Engineer: The target is a Cro/C1-type HTH DNA-binding domain-containing protein from Desulfovibrionaceae: MSAELFEQTVVEEICRIADEKEINHSQLAKAAFGDAEKSITRWRQIRLPRKTTGKPQALTVADTYRLCEGLGIELGTLMFRASERFKMKQTSPNIQSKNVLKTAPN

The starting nanobody is: QVQLQESGGGLVQAGGSLRLSCAASGTDEDPNAMGWYRQAPGKERELVAGIKDYGDTNYADSVKSRFTISRDNAKNTVYLQMNSLKPEDTAVYYCAARFGGRGRFDYWGQGTQVTVSS

A model of the two together, with the target as the first chain:
Amino acid sequence: MSAELFEQTVVEEICRIADEKEINHSQLAKAAFGDAEKSITRWRQIRLPRKTTGKPQALTVADTYRLCEGLGIELGTLMFRASERFKMKQTSPNIQSKNVLKTAPN
Amino acid sequence: QVQLQESGGGLVQAGGSLRLSCAASGTDEDPNAMGWYRQAPGKERELVAGIKDYGDTNYADSVKSRFTISRDNAKNTVYLQMNSLKPEDTAVYYCAARFGGRGRFDYWGQGTQVTVSS
């Protein structure tokens, strides 16, 4: 239960860092897993529940390393941020998310 | 190609509730953010609520605690639960989605009318 929530938190933090760097899902998948359309599917299966199992594909250490290379960050940086995020979730269920997105249409 | 279809708007009495839905179709790509904007006659369009695919949400101050945004990432669908509605919530509500990494919403729905009577 906690381990699966931590893994989900790592995936979410990867997505948050990608968003901060303005790297979309297709760009990240290709940078991490190779310049092919199957790479987009691989990244989607890590992020989203699969129809066959109802849960995401497991996030391996190797894939995490590749995703960090795609983001241009060190693995240690990702894991520290994810660990800190996970601690906040355990102690503060409605943390600062309410003020994160402030976008205006053009 | 990408299409956003809103539903769930209508007429409701003050204090009532409505639930808006918006589904993205026409692409195999996943949006990294979805949200709701509204525009009342003679006013500029304003953000109501946004949600990122990593779960982060934000709300306009005027709707905090009354509105809740959520999404089903597998269906590329976003929802807006609107409770304790007030006449000042009357507007056309637009769904928006962002697929790119440029920080702005790329696609917009046609809008659904919400009218709150006193």

Analyst: All structures and binding effects here are computed, not measured, and may be mistaken.

Engineer: Numbering sequentially along each chain, what does Asp30 to Arg in the nanobody's CDR1 do?

Analyst: It is predicted to weaken binding greatly. Asp30 forms salt bridges with the target's Arg44 and Arg47. Arginine loses both and rests against target Leu48 in a shifted pose, which suggests that this positive patch needs a negative partner.

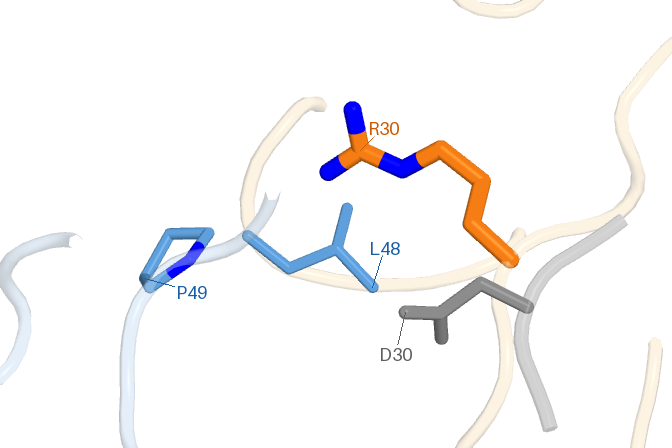
Asp30 to Arg near target Leu48 and Pro49, with the old side chain in gray overlaid on the new pose, the new one in orange and target residues in blue. Here and below, any dashes link polar atoms that lie close in one sampled model; the text counts only contacts that most of the models share.

Engineer: What about Gly100 to Leu with Arg102 to Asn, in CDR3?

Analyst: Predicted binding is weaker. Leu100 lies against target Glu22 and Asn24, with a backbone hydrogen bond to the latter, while position 102 loses its faint contact with Glu22. Contacts are mostly gained, so they don't explain the decline.

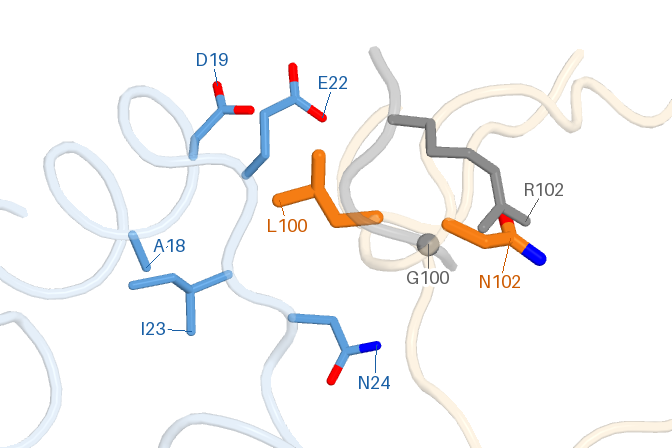
Gly100 to Leu and Arg102 to Asn, with target Glu22 and Asn24.

Engineer: And Asp56 to Tyr in CDR2, with Gly103 to Gln in CDR3?

Analyst: This mutant comes out behind in the prediction. Gln103 gains hydrogen bonds to target Asp19 and touches Glu22, but Tyr56 gives up the salt bridge to target Arg16. That loss may outweigh the gains.

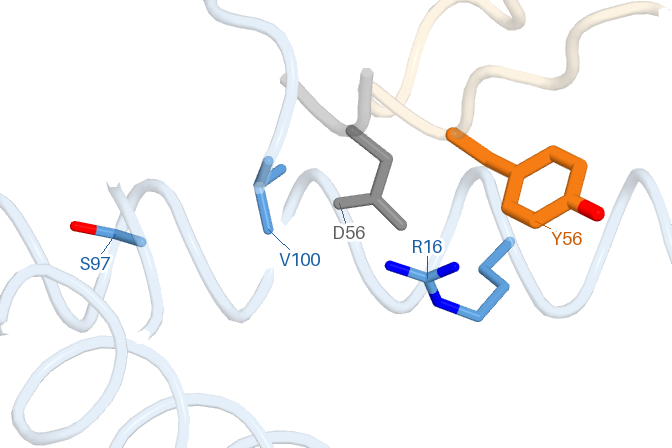
Asp56 to Tyr, with target Arg16, Ser97 and Val100.

Engineer: How does Tyr54 to Asp in CDR2 fare?

Analyst: Predicted binding is far weaker. Tyr54 lies along a target helix, against Glu12, Cys15, Arg16 and Asp19, and hydrogen bonds to Asp19. The mutant cannot be placed reliably, but a short acid probably covers little of that surface and repels its two carboxylates.

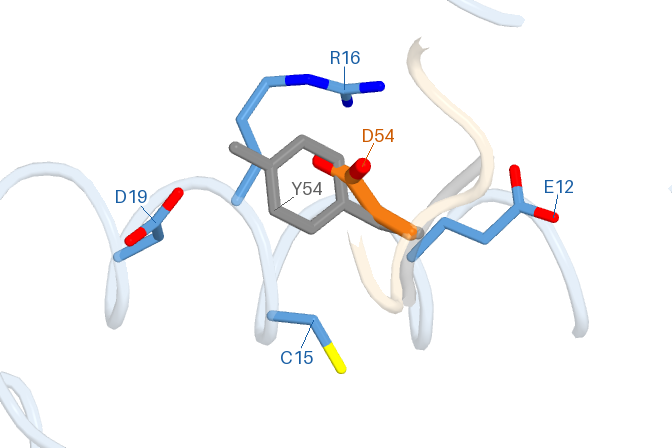
Tyr54 to Asp overlaid on the earlier pose, with target Glu12, Cys15, Arg16 and Asp19.

Engineer: What of Asn58 to Ile in CDR2, with Gly103 to Leu in CDR3?

Analyst: The pair is predicted to diminish binding. Asn58's hydrogen bond to the backbone of target Leu101 disappears, and neither new side chain finds a lasting partner. The mutant seems to add hydrophobic surface for no return.

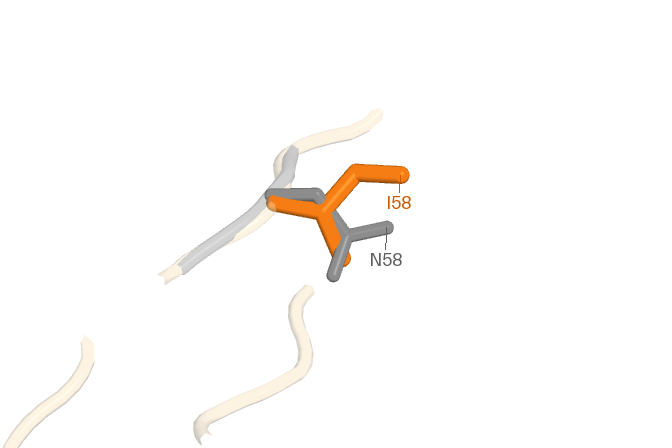
Asn58 to Ile, with the old binder overlaid on the new pose.

Engineer: And Lys52 to Arg with Asp56 to Ser, both in CDR2?

Analyst: They are predicted to weaken binding. Arg52 keeps the salt bridge to target Asp19 but loses lysine's packing, and Ser56 only grazes target Ser97. Losing the bridge to target Arg16 is again a plausible cause, though neither mutation is isolated.

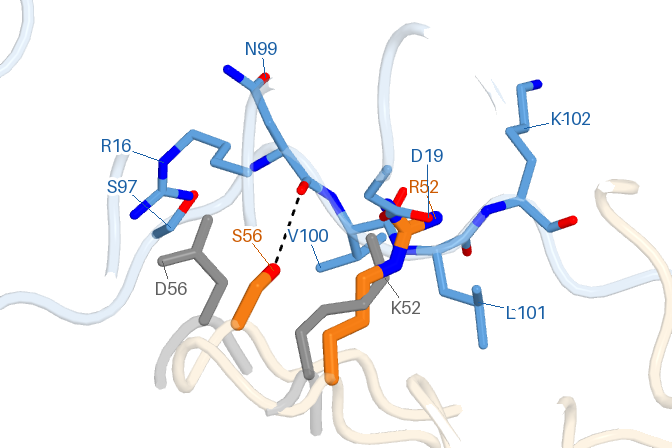
Lys52 to Arg and Asp56 to Ser, with target Arg16, Asp19 and Ser97.

Engineer: What happens with Asn32 to Lys in CDR1 and Gly101 to Arg in CDR3?

Analyst: Predicted binding is essentially unchanged, so the starting design remains the template. Lys32 presses against target Asp19 and His25, which asparagine only brushes, and hydrogen bonds to the Cys15 backbone. Arg101 hardly reaches the target. The pose shifts and binder Lys52 loses its salt bridge, perhaps offsetting the gains.

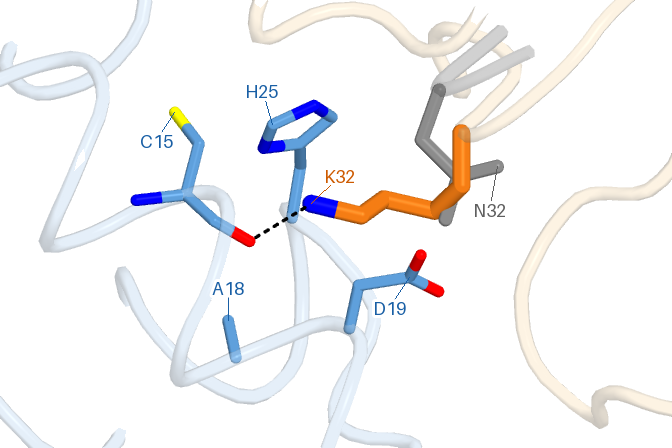
Asn32 to Lys, with target Cys15, Asp19 and His25.

Engineer: What about Tyr54 to Trp?

Analyst: It comes out behind in the prediction. Tryptophan covers the same four target residues but lacks the hydrogen bond to Asp19. The pose also moves, bringing binder Asp28 near target Glu37, where like charges may repel.

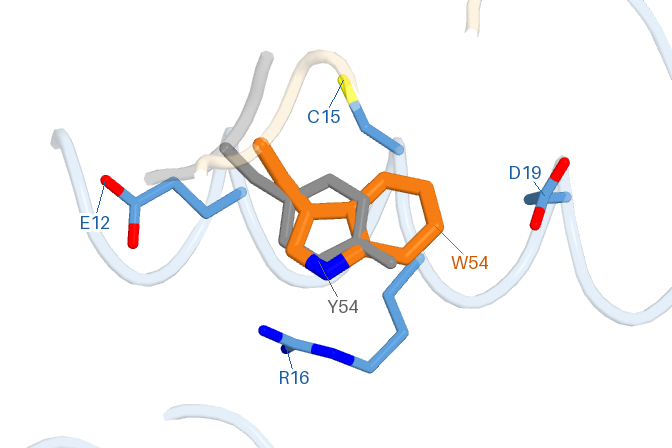
Tyr54 to Trp, with target Glu12, Cys15, Arg16 and Asp19.

Engineer: And Tyr54 to Ile, with Phe99 to Ile in CDR3?

Analyst: Predicted binding is much weaker. Ile54 reaches only target Cys15 and Arg16, and the shifted pose again puts binder Asp28 near target Glu37. A new backbone hydrogen bond from Ile99 to target Asn24 apparently cannot compensate.

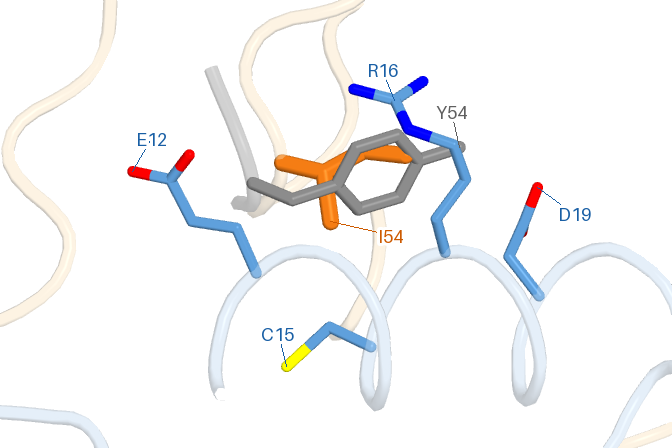
Tyr54 to Ile, with target Glu12, Cys15, Arg16 and Asp19.

Engineer: What does Asp30 to Tyr do?

Analyst: It is predicted to diminish binding sharply. Tyrosine trades both salt bridges for contact with target Leu48. Since neutral and positive replacements both fare badly, the missing negative charge is the likely cause.

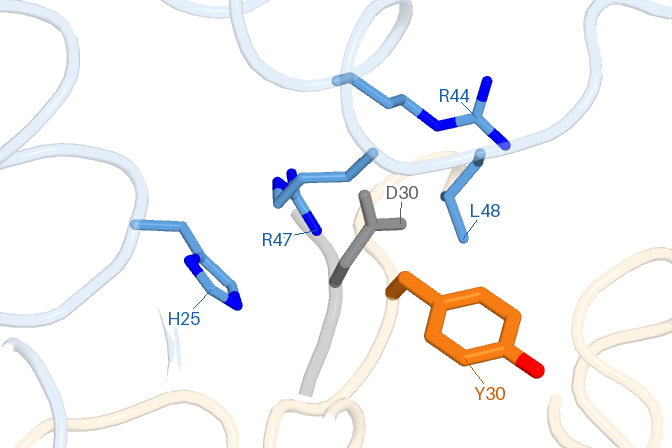
Asp30 to Tyr, with target Arg44, Arg47 and Leu48.

Engineer: And Asp56 to Leu alone?

Analyst: Predicted binding is weaker. The pose shifts, and leucine meets target Val100 instead of pairing with Arg16. This single mutation supports the idea that the salt bridge is worth more than a hydrophobic contact here.

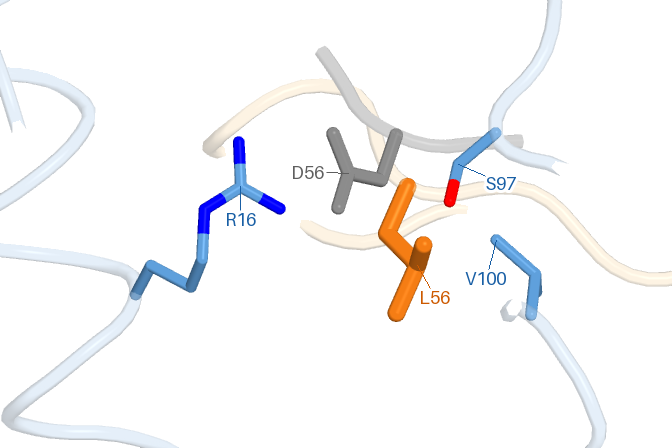
Asp56 to Leu, with target Arg16, Ser97 and Val100.

Engineer: What about Gly50 to Asp in CDR2, with Phe99 to Leu in CDR3?

Analyst: The pair is predicted to boost binding, and this mutant becomes the template. Asp50 has no lasting target contact, and Leu99 only skims target Asn24, as phenylalanine does. In the shifted pose, binder Asn32 gains a hydrogen bond to target Asp19, while binder Lys52 loses its bridge to it. The benefit may be indirect, and neither mutation can be credited alone.

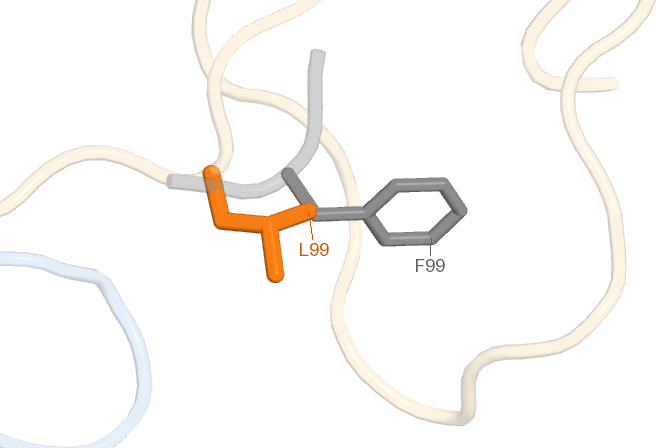
Phe99 to Leu in the binder.

Engineer: On that template, what do Tyr54 to Lys and Gly100 to Ser do?

Analyst: They come out far behind in the prediction. No dependable pose emerges, so there are no new contacts to interpret. A flexible lysine may be a poor substitute for the ring, even with target acids nearby.

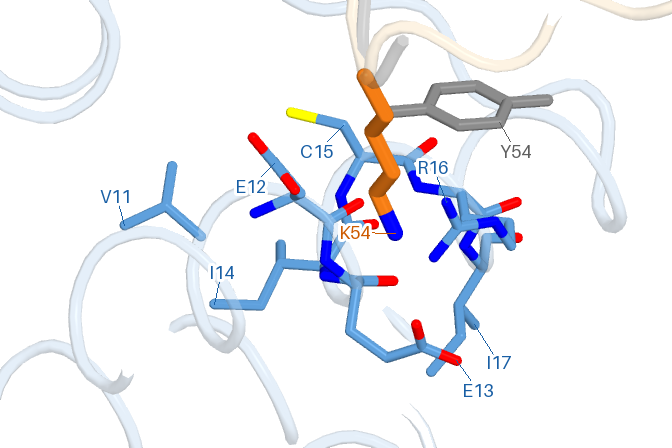
Tyr54 to Lys overlaid on the earlier pose, with target Glu12, Cys15 and Arg16.

Engineer: And Tyr54 to Asp in this background?

Analyst: Predicted binding is again far weaker, with the pose uncertain. This template seems just as dependent on tyrosine's packing and hydrogen bond.

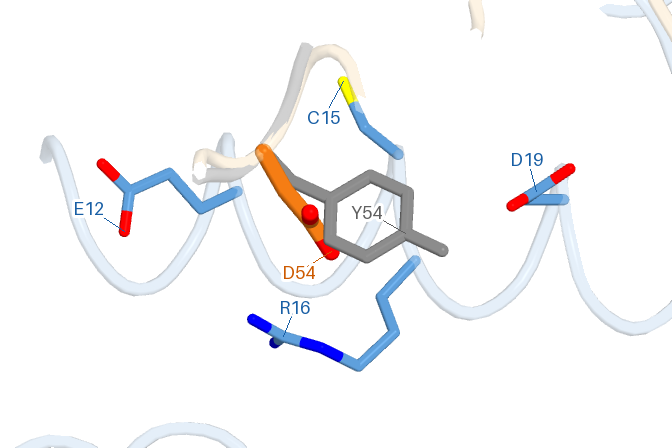
Tyr54 to Asp overlaid on the template's pose, with target Glu12, Cys15, Arg16 and Asp19.

Engineer: How about Asp53 to Tyr in CDR2?

Analyst: It is predicted to weaken binding greatly. Tyrosine touches target Cys15, His25 and Arg47 and hydrogen bonds to Arg47, but loses aspartate's hydrogen bond to His25. Its bulk may force the accompanying shift, which separates binder Asn32 from target Asp19 and brings binder Asp28 near target Glu37.

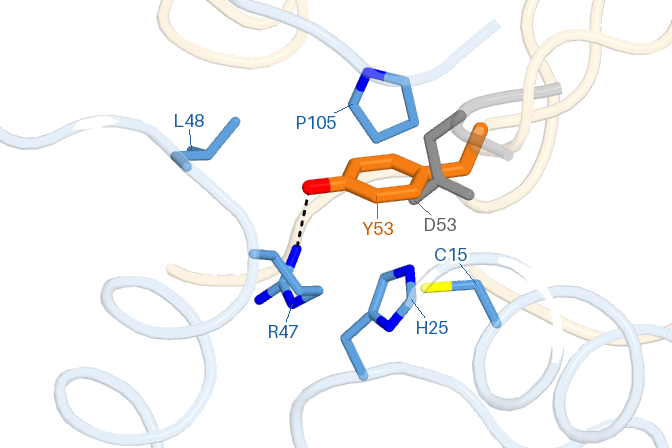
Asp53 to Tyr, with target Cys15, His25 and Arg47.

Engineer: And Gly101 to Ala in CDR3?

Analyst: Predicted binding is stronger, so Ala101 joins the template. Glycine only brushes target Glu22, Ile23, Asn24 and Gln27, whereas alanine settles against Asn24 as the pose adjusts. Its methyl group may fit snugly while stiffening the loop.

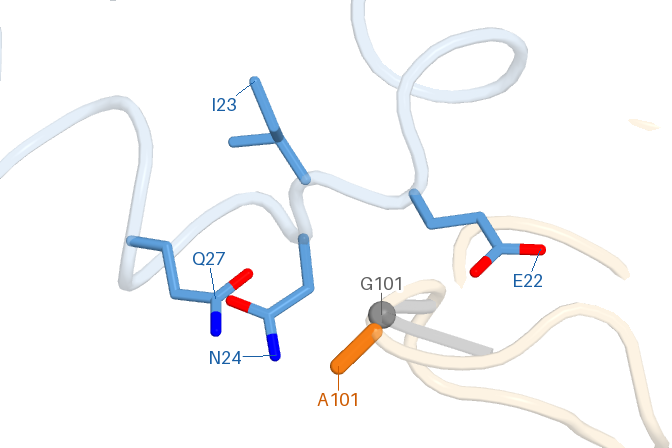
Gly101 to Ala, with target Glu22, Ile23, Asn24 and Gln27.

Engineer: What does Tyr54 to Phe do?

Analyst: It is predicted to diminish binding sharply. The ring keeps its four neighbors, but the pose shifts and both binder positions 54 and 32 lose their hydrogen bonds to target Asp19, although binder Lys52 regains its bridge. The hydroxyl therefore appears important. The contacts don't settle why tryptophan costs less on the earlier template.

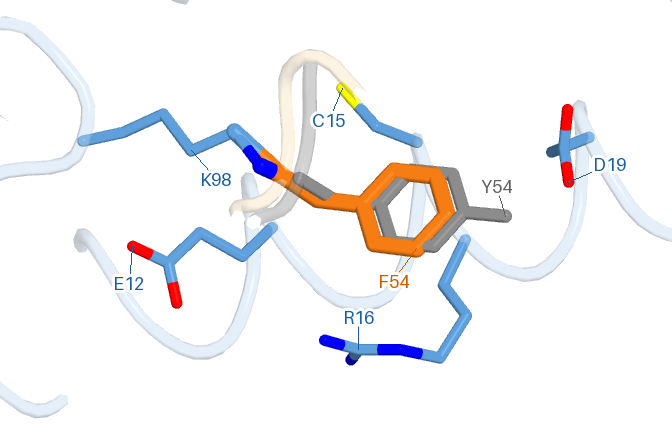
Tyr54 to Phe, with target Glu12, Cys15, Arg16 and Asp19.

Engineer: And Ala101 to Ser?

Analyst: It comes out about level in the prediction, so alanine stays. Both sit against target Asn24, suggesting that either small side chain suffices.

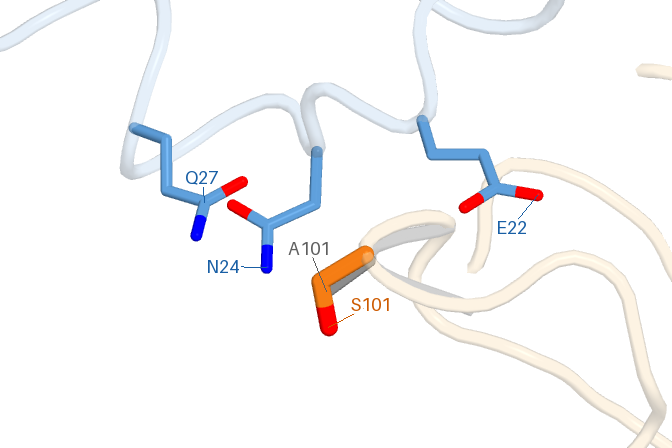
Ala101 to Ser, with target Glu22, Asn24 and Gln27.

Engineer: Which design leads overall?

Analyst: The one carrying Gly50 to Asp, Phe99 to Leu and Gly101 to Ala has stronger predicted binding than the start, with a confidently modelled interface: QVQLQESGGGLVQAGGSLRLSCAASGTDEDPNAMGWYRQAPGKERELVADIKDYGDTNYADSVKSRFTISRDNAKNTVYLQMNSLKPEDTAVYYCAARLGARGRFDYWGQGTQVTVSS

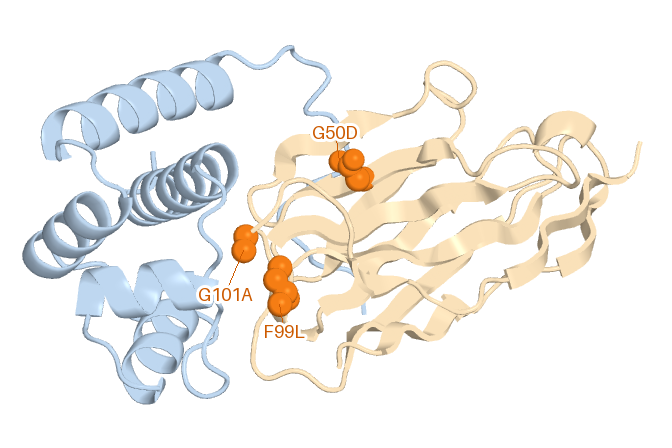
The final complex, with the target pale blue, the binder pale orange and the changed side chains as orange spheres.

Engineer: What does this target want from a binder?

Analyst: The predictions favor tyrosine at binder position 54, with its ring along the target helix and its hydroxyl toward target Asp19, which binder Asn32 and Arg98 also engage. They favor aspartates at binder position 30 for target Arg44 and Arg47, at 56 for target Arg16, and at 53 for target His25. Binder Glu29 adds a hydrogen bond to target Ser26, and alanine or serine at binder position 101 suits target Asn24. The binder's Asp50 and Leu99 are supported only as a pair.

The predictions argue against replacing Tyr54, even with another aromatic, and against trading the aspartates at 30, 53 and 56 for bulkier side chains, even when those make new contacts.